An exposed helix flanked by strand and loop poses a mixed chemical problem: a binder must cover nonpolar patches while replacing the water around neighboring acids and amides. Here that surface belonged to a bacterial DUF4406 domain-containing protein, and the binder was a nanobody. All complexes were modeled, and all binding outcomes were predicted from those models rather than measured.

Target: MKVYLAGPMTGYVGHNFPAFNYAAKVLRDRGFEVINPAELVEDPTKPWEYYMRRDIPLLCECEAIALLPGWTESRGADLEDSIANALGMPEIIVSDYVAPIDQHNIHGKKEPING

Starting nanobody: QVQLVESGGGLVQAEGSLRLSCLVSGDLFDIGLLGWYRQAPGKQREFVARINKNGTKLYADSVRGRFTISKDNSKKTLYLQMGSLQPEDTAVYYCRLRFLDPYWGQGTQVTVSS

Predicted starting complex, target first:
Amino acid sequence: MKVYLAGPMTGYVGHNFPAFNYAAKVLRDRGFEVINPAELVEDPTKPWEYYMRRDIPLLCECEAIALLPGWTESRGADLEDSIANALGMPEIIVSDYVAPIDQHNIHGKKEPING
Amino acid sequence: QVQLVESGGGLVQAEGSLRLSCLVSGDLFDIGLLGWYRQAPGKQREFVARINKNGTKLYADSVRGRFTISKDNSKKTLYLQMGSLQPEDTAVYYCRLRFLDPYWGQGTQVTVSS
């Protein structure tokens, strides 16, 4: 089953890449083929639109969307979930695949809001 | 275009139940991502529940097991059945439909007294 991994990056320490990469490993170990957009980021200074234009076609090639914690607060993940819904894609809750003792690995740290 | 009208809010005692309704006018009900959010006094609006077009439901941890989201496609109506209500559930509850852009209802007040 080919799945697209969605979750928050903007405003998180390290762009939340550790949580994305951990989730991708867990799902791949369970036999999923995972599109992990964190693995594809070469330049985190590129604007949101740049990554959305790259990522939406990848989402459309997947059979399901896999949601990381915090996705409801992410502009990109919320949009991706709405697209997946419109396309009739089933969804996977990443936290359901992670043992309770390991849950901290998929919960990123938000950067402090300056202001 | 798309309009969402919530109803069914009110005052209820702790451990009580309410059912919220959201009537959606316009063309996006069948393909939009439908959900409920709430905003308590002095707090940010927070996710409560959502249902996708396949009928798959997701809940915030704080309401899982107590609330049930559902919809009736023929009536273009989204529902939230709220059980075991507690004072901390007191908030304005908003219906949302998202298809590219989000569309919000006006909100309905739910007040849970102890």
């Amino acid at each position: 089953m080919k799945v697209y991994l969605a979750g928050p990056m903007t405003g998180y320490v390290g762009h939340n890449f550790p949580a994305f990469n951990y989730a991708a490993k867990v799902l791949r170990d369970r036999g999923f083929e995972v599109i992990n957009p964190a693995e594809l980021v070469e330049d985190p200074t590129k604007p949101w639109e740049y990554y959305m234009r790259r990522d939406i076609p990848l989402l459309c090639e997947c059979e399901a969307i896999a949601l990381l914690p915090g996705w409801t607060e992410s502009r990109g993940a919320d949009l991706e979930d709405s697209i997946a819904n419109a396309l009739g894609m089933p969804e996977i809750i990443v936290s359901d695949y992670v043992a309770p003792i390991d849950q901290h690995n998929i919960h990123g740290k938000k950067e402090p809001i300056n202001g | 275009q798309v309009q969402l009208v919530e109803s069914g809010g009110g005052l209820v005692q702790a451990e009580g139940s309410l059912r919220l309704s959201c009537l959606v006018s316009g063309d996006l009900f069948d393909i939009g991502l439908l959900g409920w959010y709430r905003q308590a006094p002095g707090k940010q609006r927070e996710f409560v529940a959502r249902i996708n077009k396949n009928g798959t439901k997701l809940y915030a941890d704080s309401v899982r097991g107590r609330f049930t989201i559902s919809k009736d496609n023929s009536k273009k109506t989204l529902y939230l059945q709220m059980g075991s209500l507690q004072p901390e559930d007191t908030a304005v509850y908003y219906c949302r439909l998202r298809f590219l852009d989000p569309y919000w209802g006006q909100g309905t007040q739910v007040t849970v007294s102890s």

Numbering runs sequentially along each chain, not by an antibody scheme. Mutations always refer to the binder. At the outset, CDR1 met the target helix around N85, CDR2 reached W71 and the strand bearing E91 and I93, and CDR3 arginines paired with target D78.

## Design 1

With T56F/F99Y/L100I, predicted binding deteriorated sharply from the start. In CDR3, F99 had rested on target A86, while L100 and CDR2's T56 only grazed the target. The variant had no reliable docking pose, so no single mutation could be blamed.

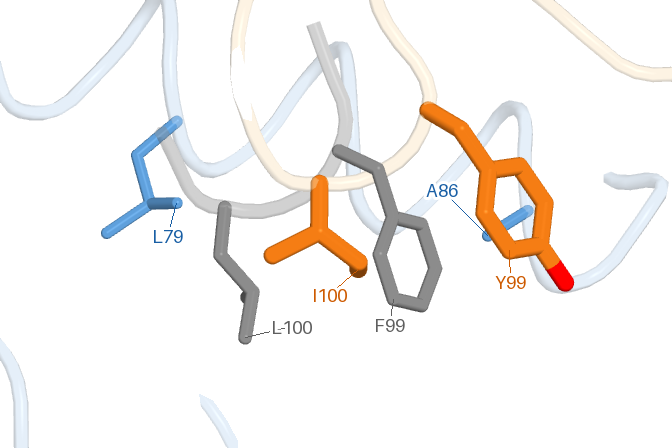
F99Y and L100I near target L79 and A86, with old side chains gray, new ones orange and target residues blue. Here and below, any dashes link polar atoms that lie close in one sampled model; a bond that most other predictions lack is treated as absent in the text.

## Design 2

The computed verdict on L33I/K53N was much worse binding. L33 in CDR1 had lain against target D81, S82 and N85, and K53 in CDR2 had hydrogen-bonded to N85 and A86. Both helix contacts changed together, and no convincing complex emerged.

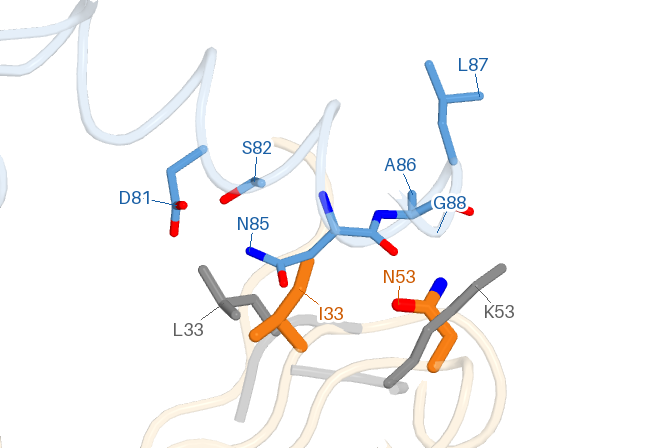
L33I and K53N with target D81, S82, N85 and A86.

## Design 3

Modeling suggested that G32R cost the binder much of its affinity. This CDR1 glycine had bonded through its backbone to target N85; with arginine, docking became uncertain. The loop may need glycine's flexibility or lack room for a side chain.

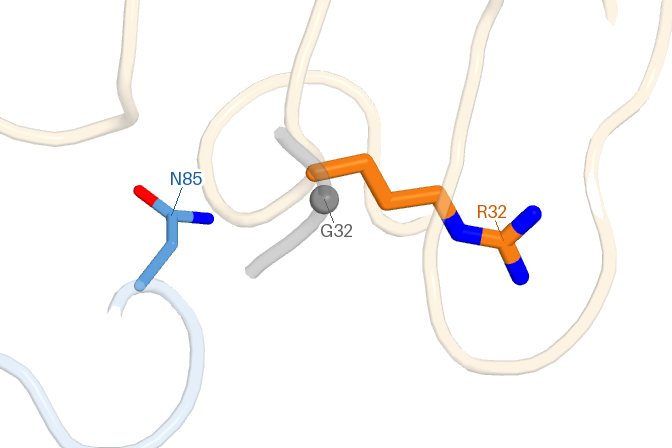
G32R beside target N85.

## Design 4

Next came T56H/L58Y, predicted to enhance binding. Where threonine had hardly reached target E91, H56 hydrogen-bonded to it and packed against E91 and I93. Y58 kept leucine's contacts with target W71 and I93. An imidazole plausibly suits an acid beside a hydrophobe, though its effect was not isolated. This became the current lead.

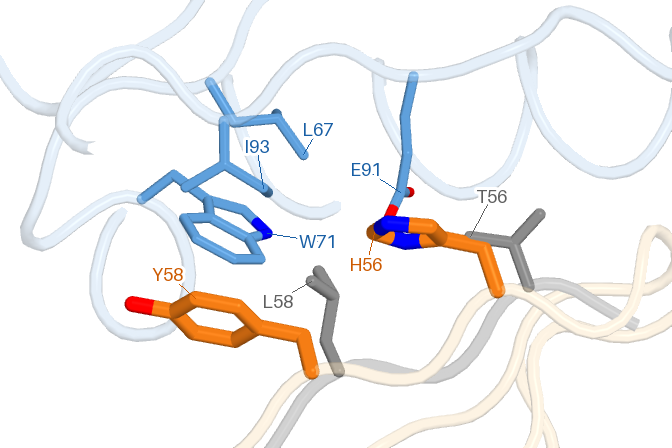
T56H and L58Y with target L67, W71, E91 and I93.

## Design 5

For I31K/L100F, predicted binding fell far below the current lead. K31 in CDR1 preserved the backbone hydrogen bond to target N85, and F100 packed on target I83, where leucine had only brushed L79 and S82. These contacts did not explain the loss.

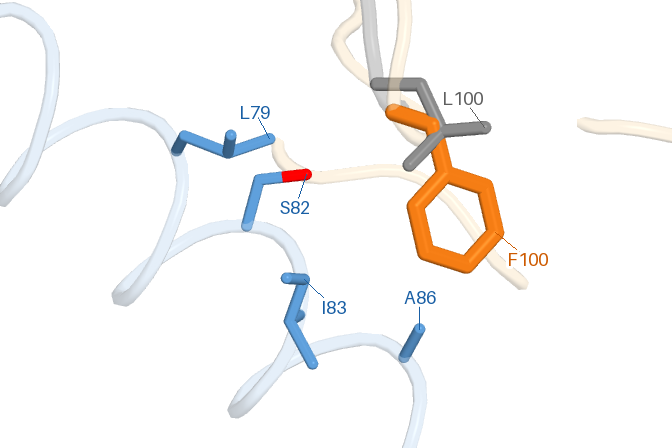
L100F with target L79, S82, I83 and A86.

## Design 6

L33R/Y58M/F99V worsened binding in the model. R33 added salt bridges to target D78 and D81, M58 retained tyrosine's partners, and V99 exchanged packing on target A86 for a backbone bond to S82. G32 lost its bond to target N85. The added ion pairs may not have repaid the cost of desolvating them.

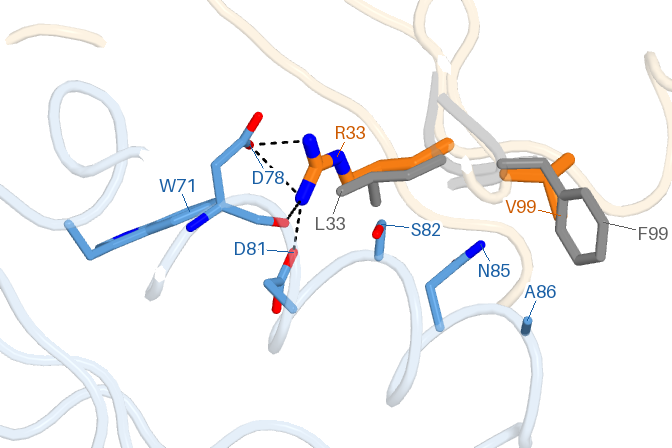
L33R and F99V with target D78, D81, S82, N85 and A86.

## Design 7

Upon K53N alone, the binder roughly retained its predicted affinity. Asparagine kept the packing and backbone bond to target N85, but hydrogen-bonded to the backbone of N85 instead of A86. Lysine's charge appeared dispensable. The current lead stayed unchanged.

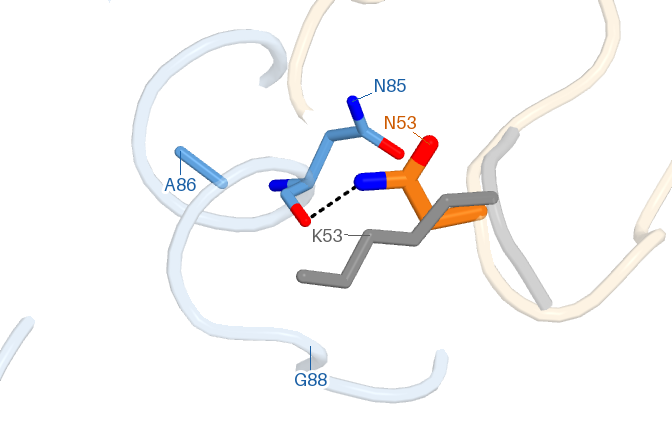
K53N with target N85, A86 and G88.

## Design 8

The prediction for Y58T was a steep drop in binding. Tyrosine had covered target W71 and I93, as leucine had before it, whereas threonine yielded no dependable pose. It was probably too short and polar for that hydrophobic patch.

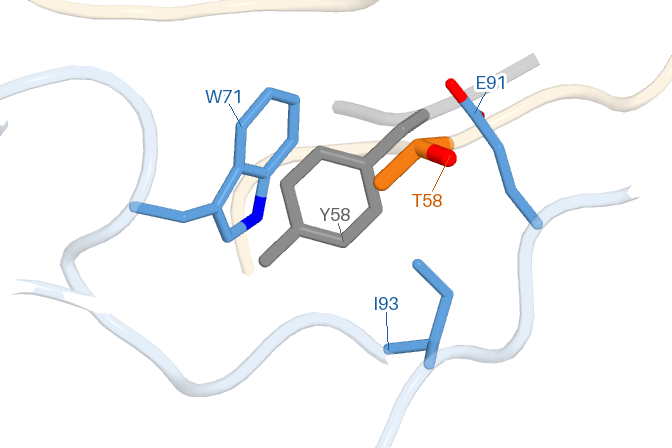
Y58T with target W71, E91 and I93.

## Design 9

With I31K/L33I/N54Q, predicted binding improved, giving a new lead. K31 and Q54 preserved their predecessors' bonds to target N85 and the G88 backbone, respectively. I33 packed on target D81 and N85 but left S82. Binder K53 gained a bond to the N85 backbone as G32 lost its bond to that residue. This modest rearrangement credited no particular mutation.

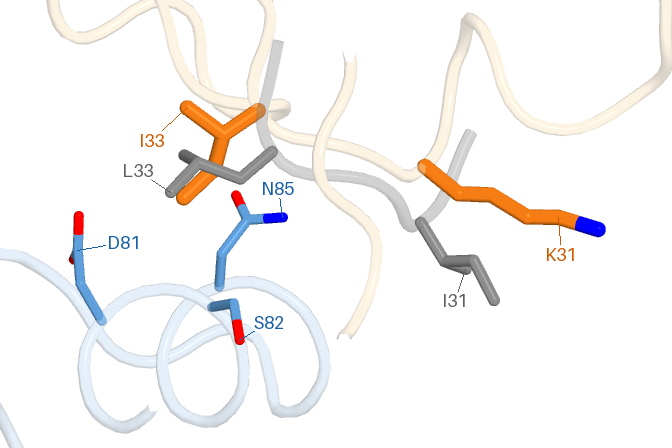
I31K and L33I with target D81, S82 and N85.

## Design 10

The computed verdict on L100F was better binding, and it was carried forward. Leucine now touched target I83; phenylalanine covered both I83 and A86, which binder F99 relinquished. The larger ring presumably fitted this nonpolar helix face. Design 5 had contained the same mutation but lacked I33 and Q54, so context evidently mattered.

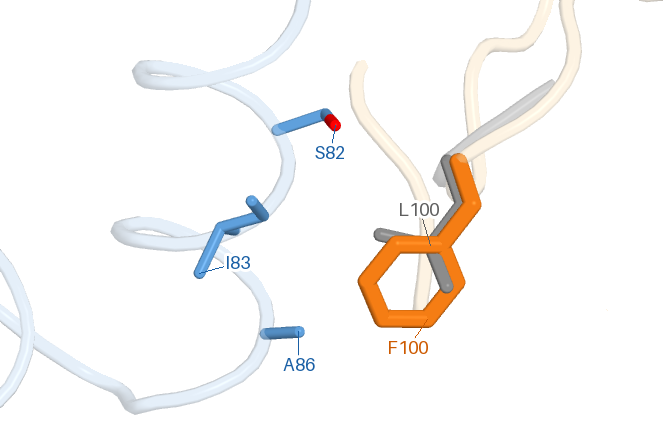
L100F with target S82, I83 and A86.

## Design 11

Modeling suggested that K53N/Y58I/R98N lowered affinity. In CDR3, R98 had formed a salt bridge with target D78 and packed along D78, L79 and S82; asparagine managed only a hydrogen bond to D78. N53 lost target A86, I58 lost T72, and Q54 released G88. Losing arginine's charge and reach seemed the likeliest cause.

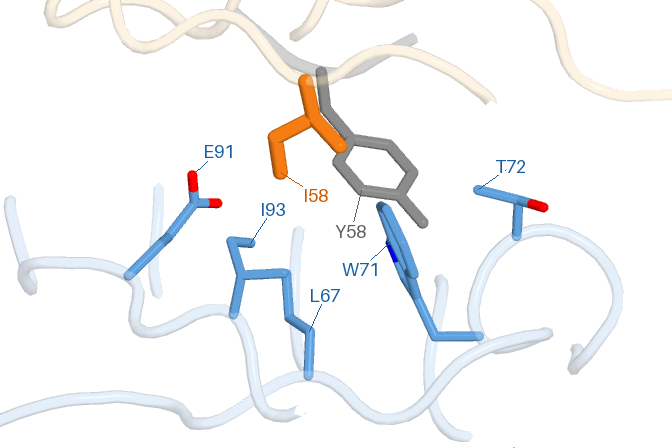
Y58I with target W71, T72, E91 and I93.

## Design 12

Taken alone, Y58I was predicted to do essentially nothing to binding and was not adopted. Isoleucine gave up target T72 but still packed on W71 and I93. An aromatic ring was apparently unnecessary, which strengthened the case against R98N.

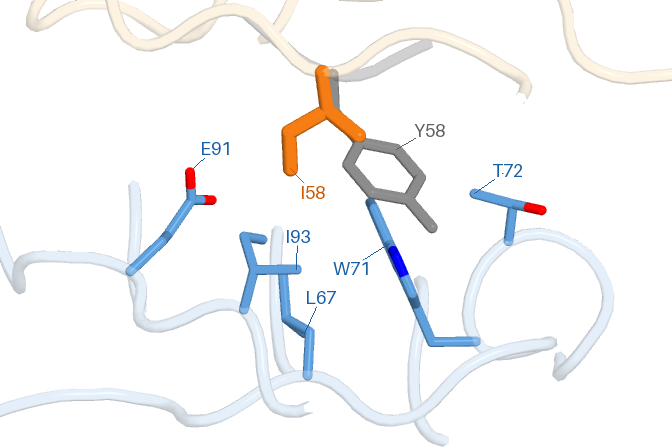
Y58I beside target L67, W71, T72 and I93.

## Design 13

For I33K/R98K/F100Y, predicted binding deteriorated greatly, and no credible pose remained. Charge replaced I33's nonpolar packing on target D81 and N85, lysine replaced the guanidinium at D78, and a hydroxyl joined the ring facing I83 and A86. Any of these could have hurt.

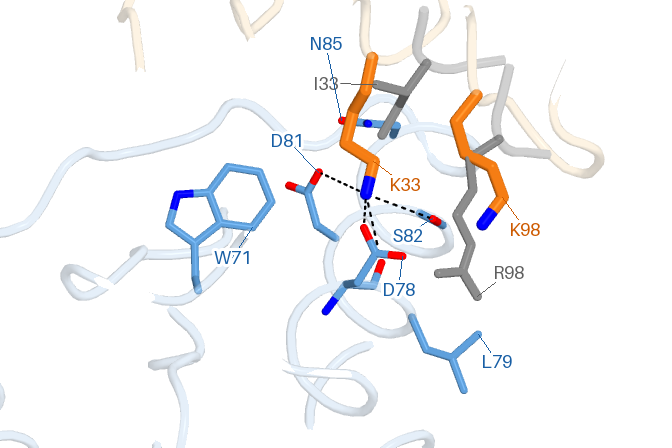
I33K and R98K with target D78, L79, D81, S82 and N85.

## Design 14

K53N/K57I/Y58I improved binding in the model and became the current lead. N53 dropped target A86 but added a hydrogen bond to N85, and Q54 switched from the backbone of target G88 to that of M89. I58 held W71 and I93. Position 57 in CDR2 made no persistent contact with either side chain. The other mutations had each been neutral earlier, so K57I may have acted indirectly, or the combination mattered.

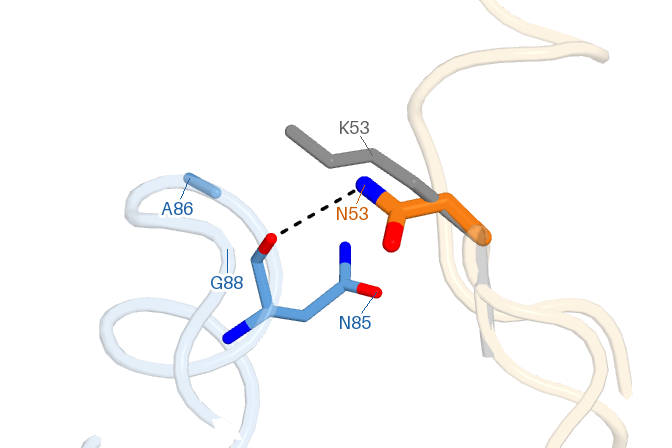
K53N among target N85, A86 and G88.

## Design 15

Upon G32E/I58V, the binder lost much of its predicted affinity and could not be docked convincingly. G32 had only skimmed target N85, but its replacement echoed design 3. Valine also shortened the side chain covering target W71 and I93, leaving two plausible causes.

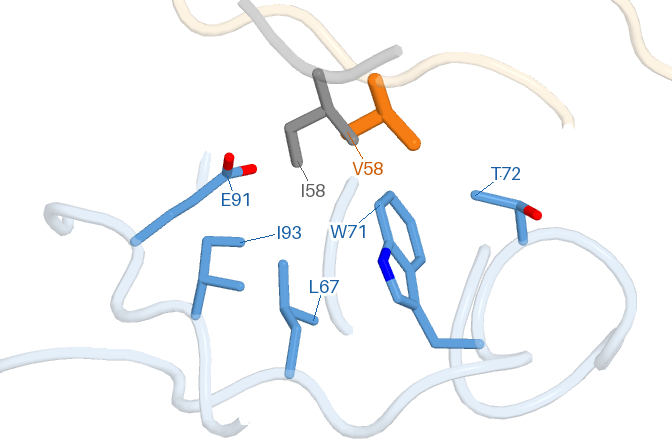
I58V with target W71, E91 and I93.

## Design 16

Then came G32H/H56L/R98M, predicted to reduce binding severely. Besides replacing the glycine, it removed the imidazole that bonded to target E91 and the charge that paired with D78. Without a trustworthy pose, these effects could not be separated.

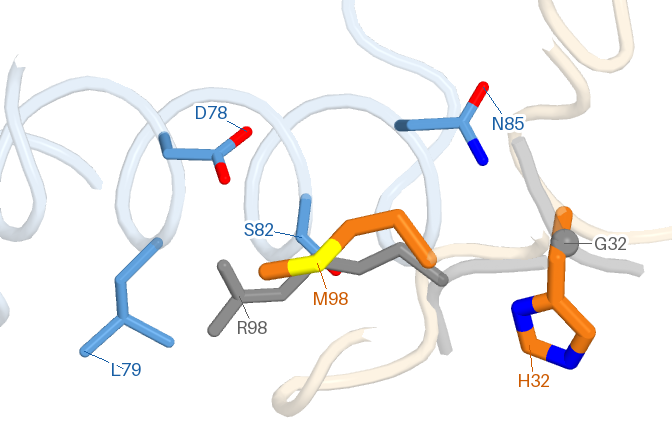
G32H and R98M with target D78, L79, S82 and N85.

## Design 17

With R50H, predicted binding improved, and the mutation was kept. This CDR2 arginine had formed salt bridges with target D81 and E91. Histidine surrendered both, instead hydrogen-bonding to E91 and packing on W71. Binder I58 gained contact with E91, and R98 with L79. The compact ring may have allowed closer seating at a lower desolvation cost.

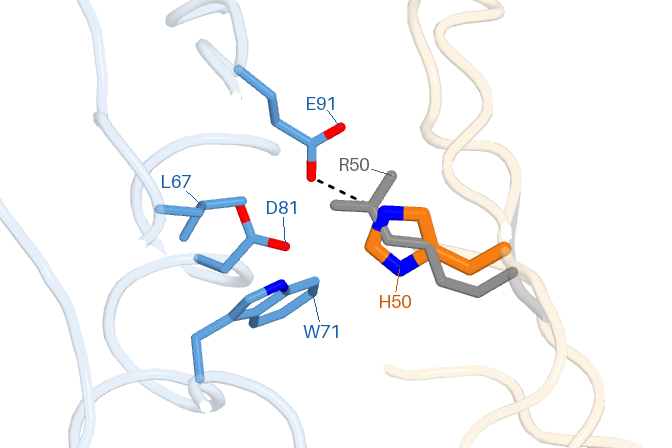
R50H with target L67, W71, D81 and E91.

## Design 18

The computed verdict on N52H was weaker binding, so asparagine stayed. Histidine kept this CDR2 position's bond to target E91, added one to D81, and packed on N85 and E91. However, binder N53 lost a bond to N85, and Q54 lost G88 and M89. The bulkier ring probably displaced its neighbors.

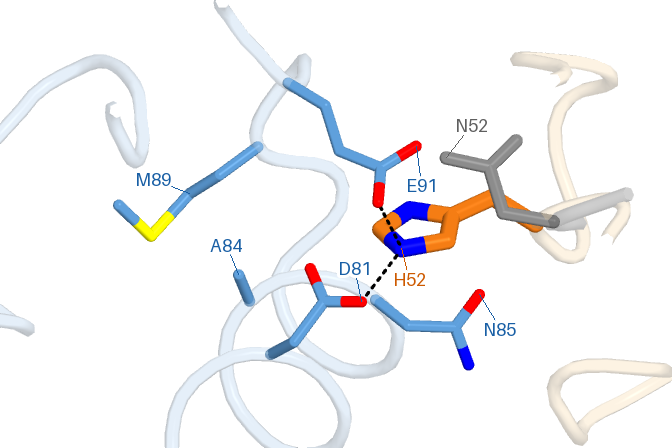
N52H with target D81, N85, M89 and E91.

## What the predictions favored

The best was design 17, carrying I31K/L33I/R50H/K53N/N54Q/T56H/K57I/L58I/L100F. Its interface was modeled with confidence, and its predicted binding far exceeded the start's.

Final nanobody: QVQLVESGGGLVQAEGSLRLSCLVSGDLFDKGILGWYRQAPGKQREFVAHINNQGHIIYADSVRGRFTISKDNSKKTLYLQMGSLQPEDTAVYYCRLRFFDPYWGQGTQVTVSS

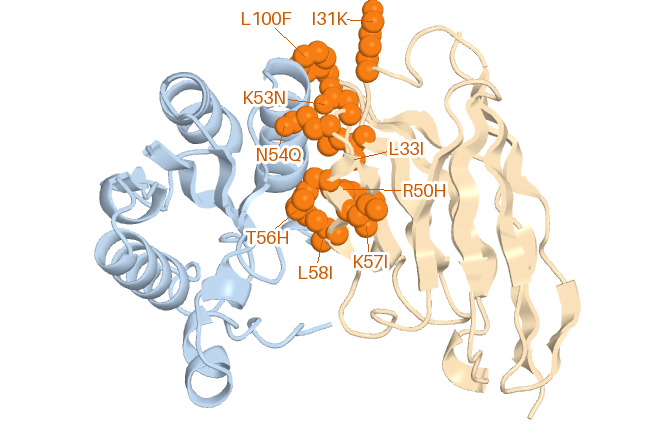
The final complex, with target pale blue, binder pale orange and side chains differing from the start as orange spheres.

The predictions favored matching each patch separately. Target D78 was served by binder R96 and R98, and E91 by hydrogen bonds from H50, N52 and H56. Target N85 engaged the backbone at 31, nonpolar I33 and the amide of N53, while Q54 held the adjoining loop. The hydrophobic patches suited a substantial nonpolar residue at 58, near target W71 and I93, and, in the later context, phenylalanine at 100 over I83 and A86. Framework F47 covered target T72.

The models argued against replacing G32, shrinking 58 to threonine or enlarging N52 to histidine. Designs that replaced R98 or put a positive charge at 33 also fared worse, although always alongside other mutations. Extra salt bridges were no guarantee of predicted affinity; side chains that fitted without disturbing their neighbors seemed the better choice.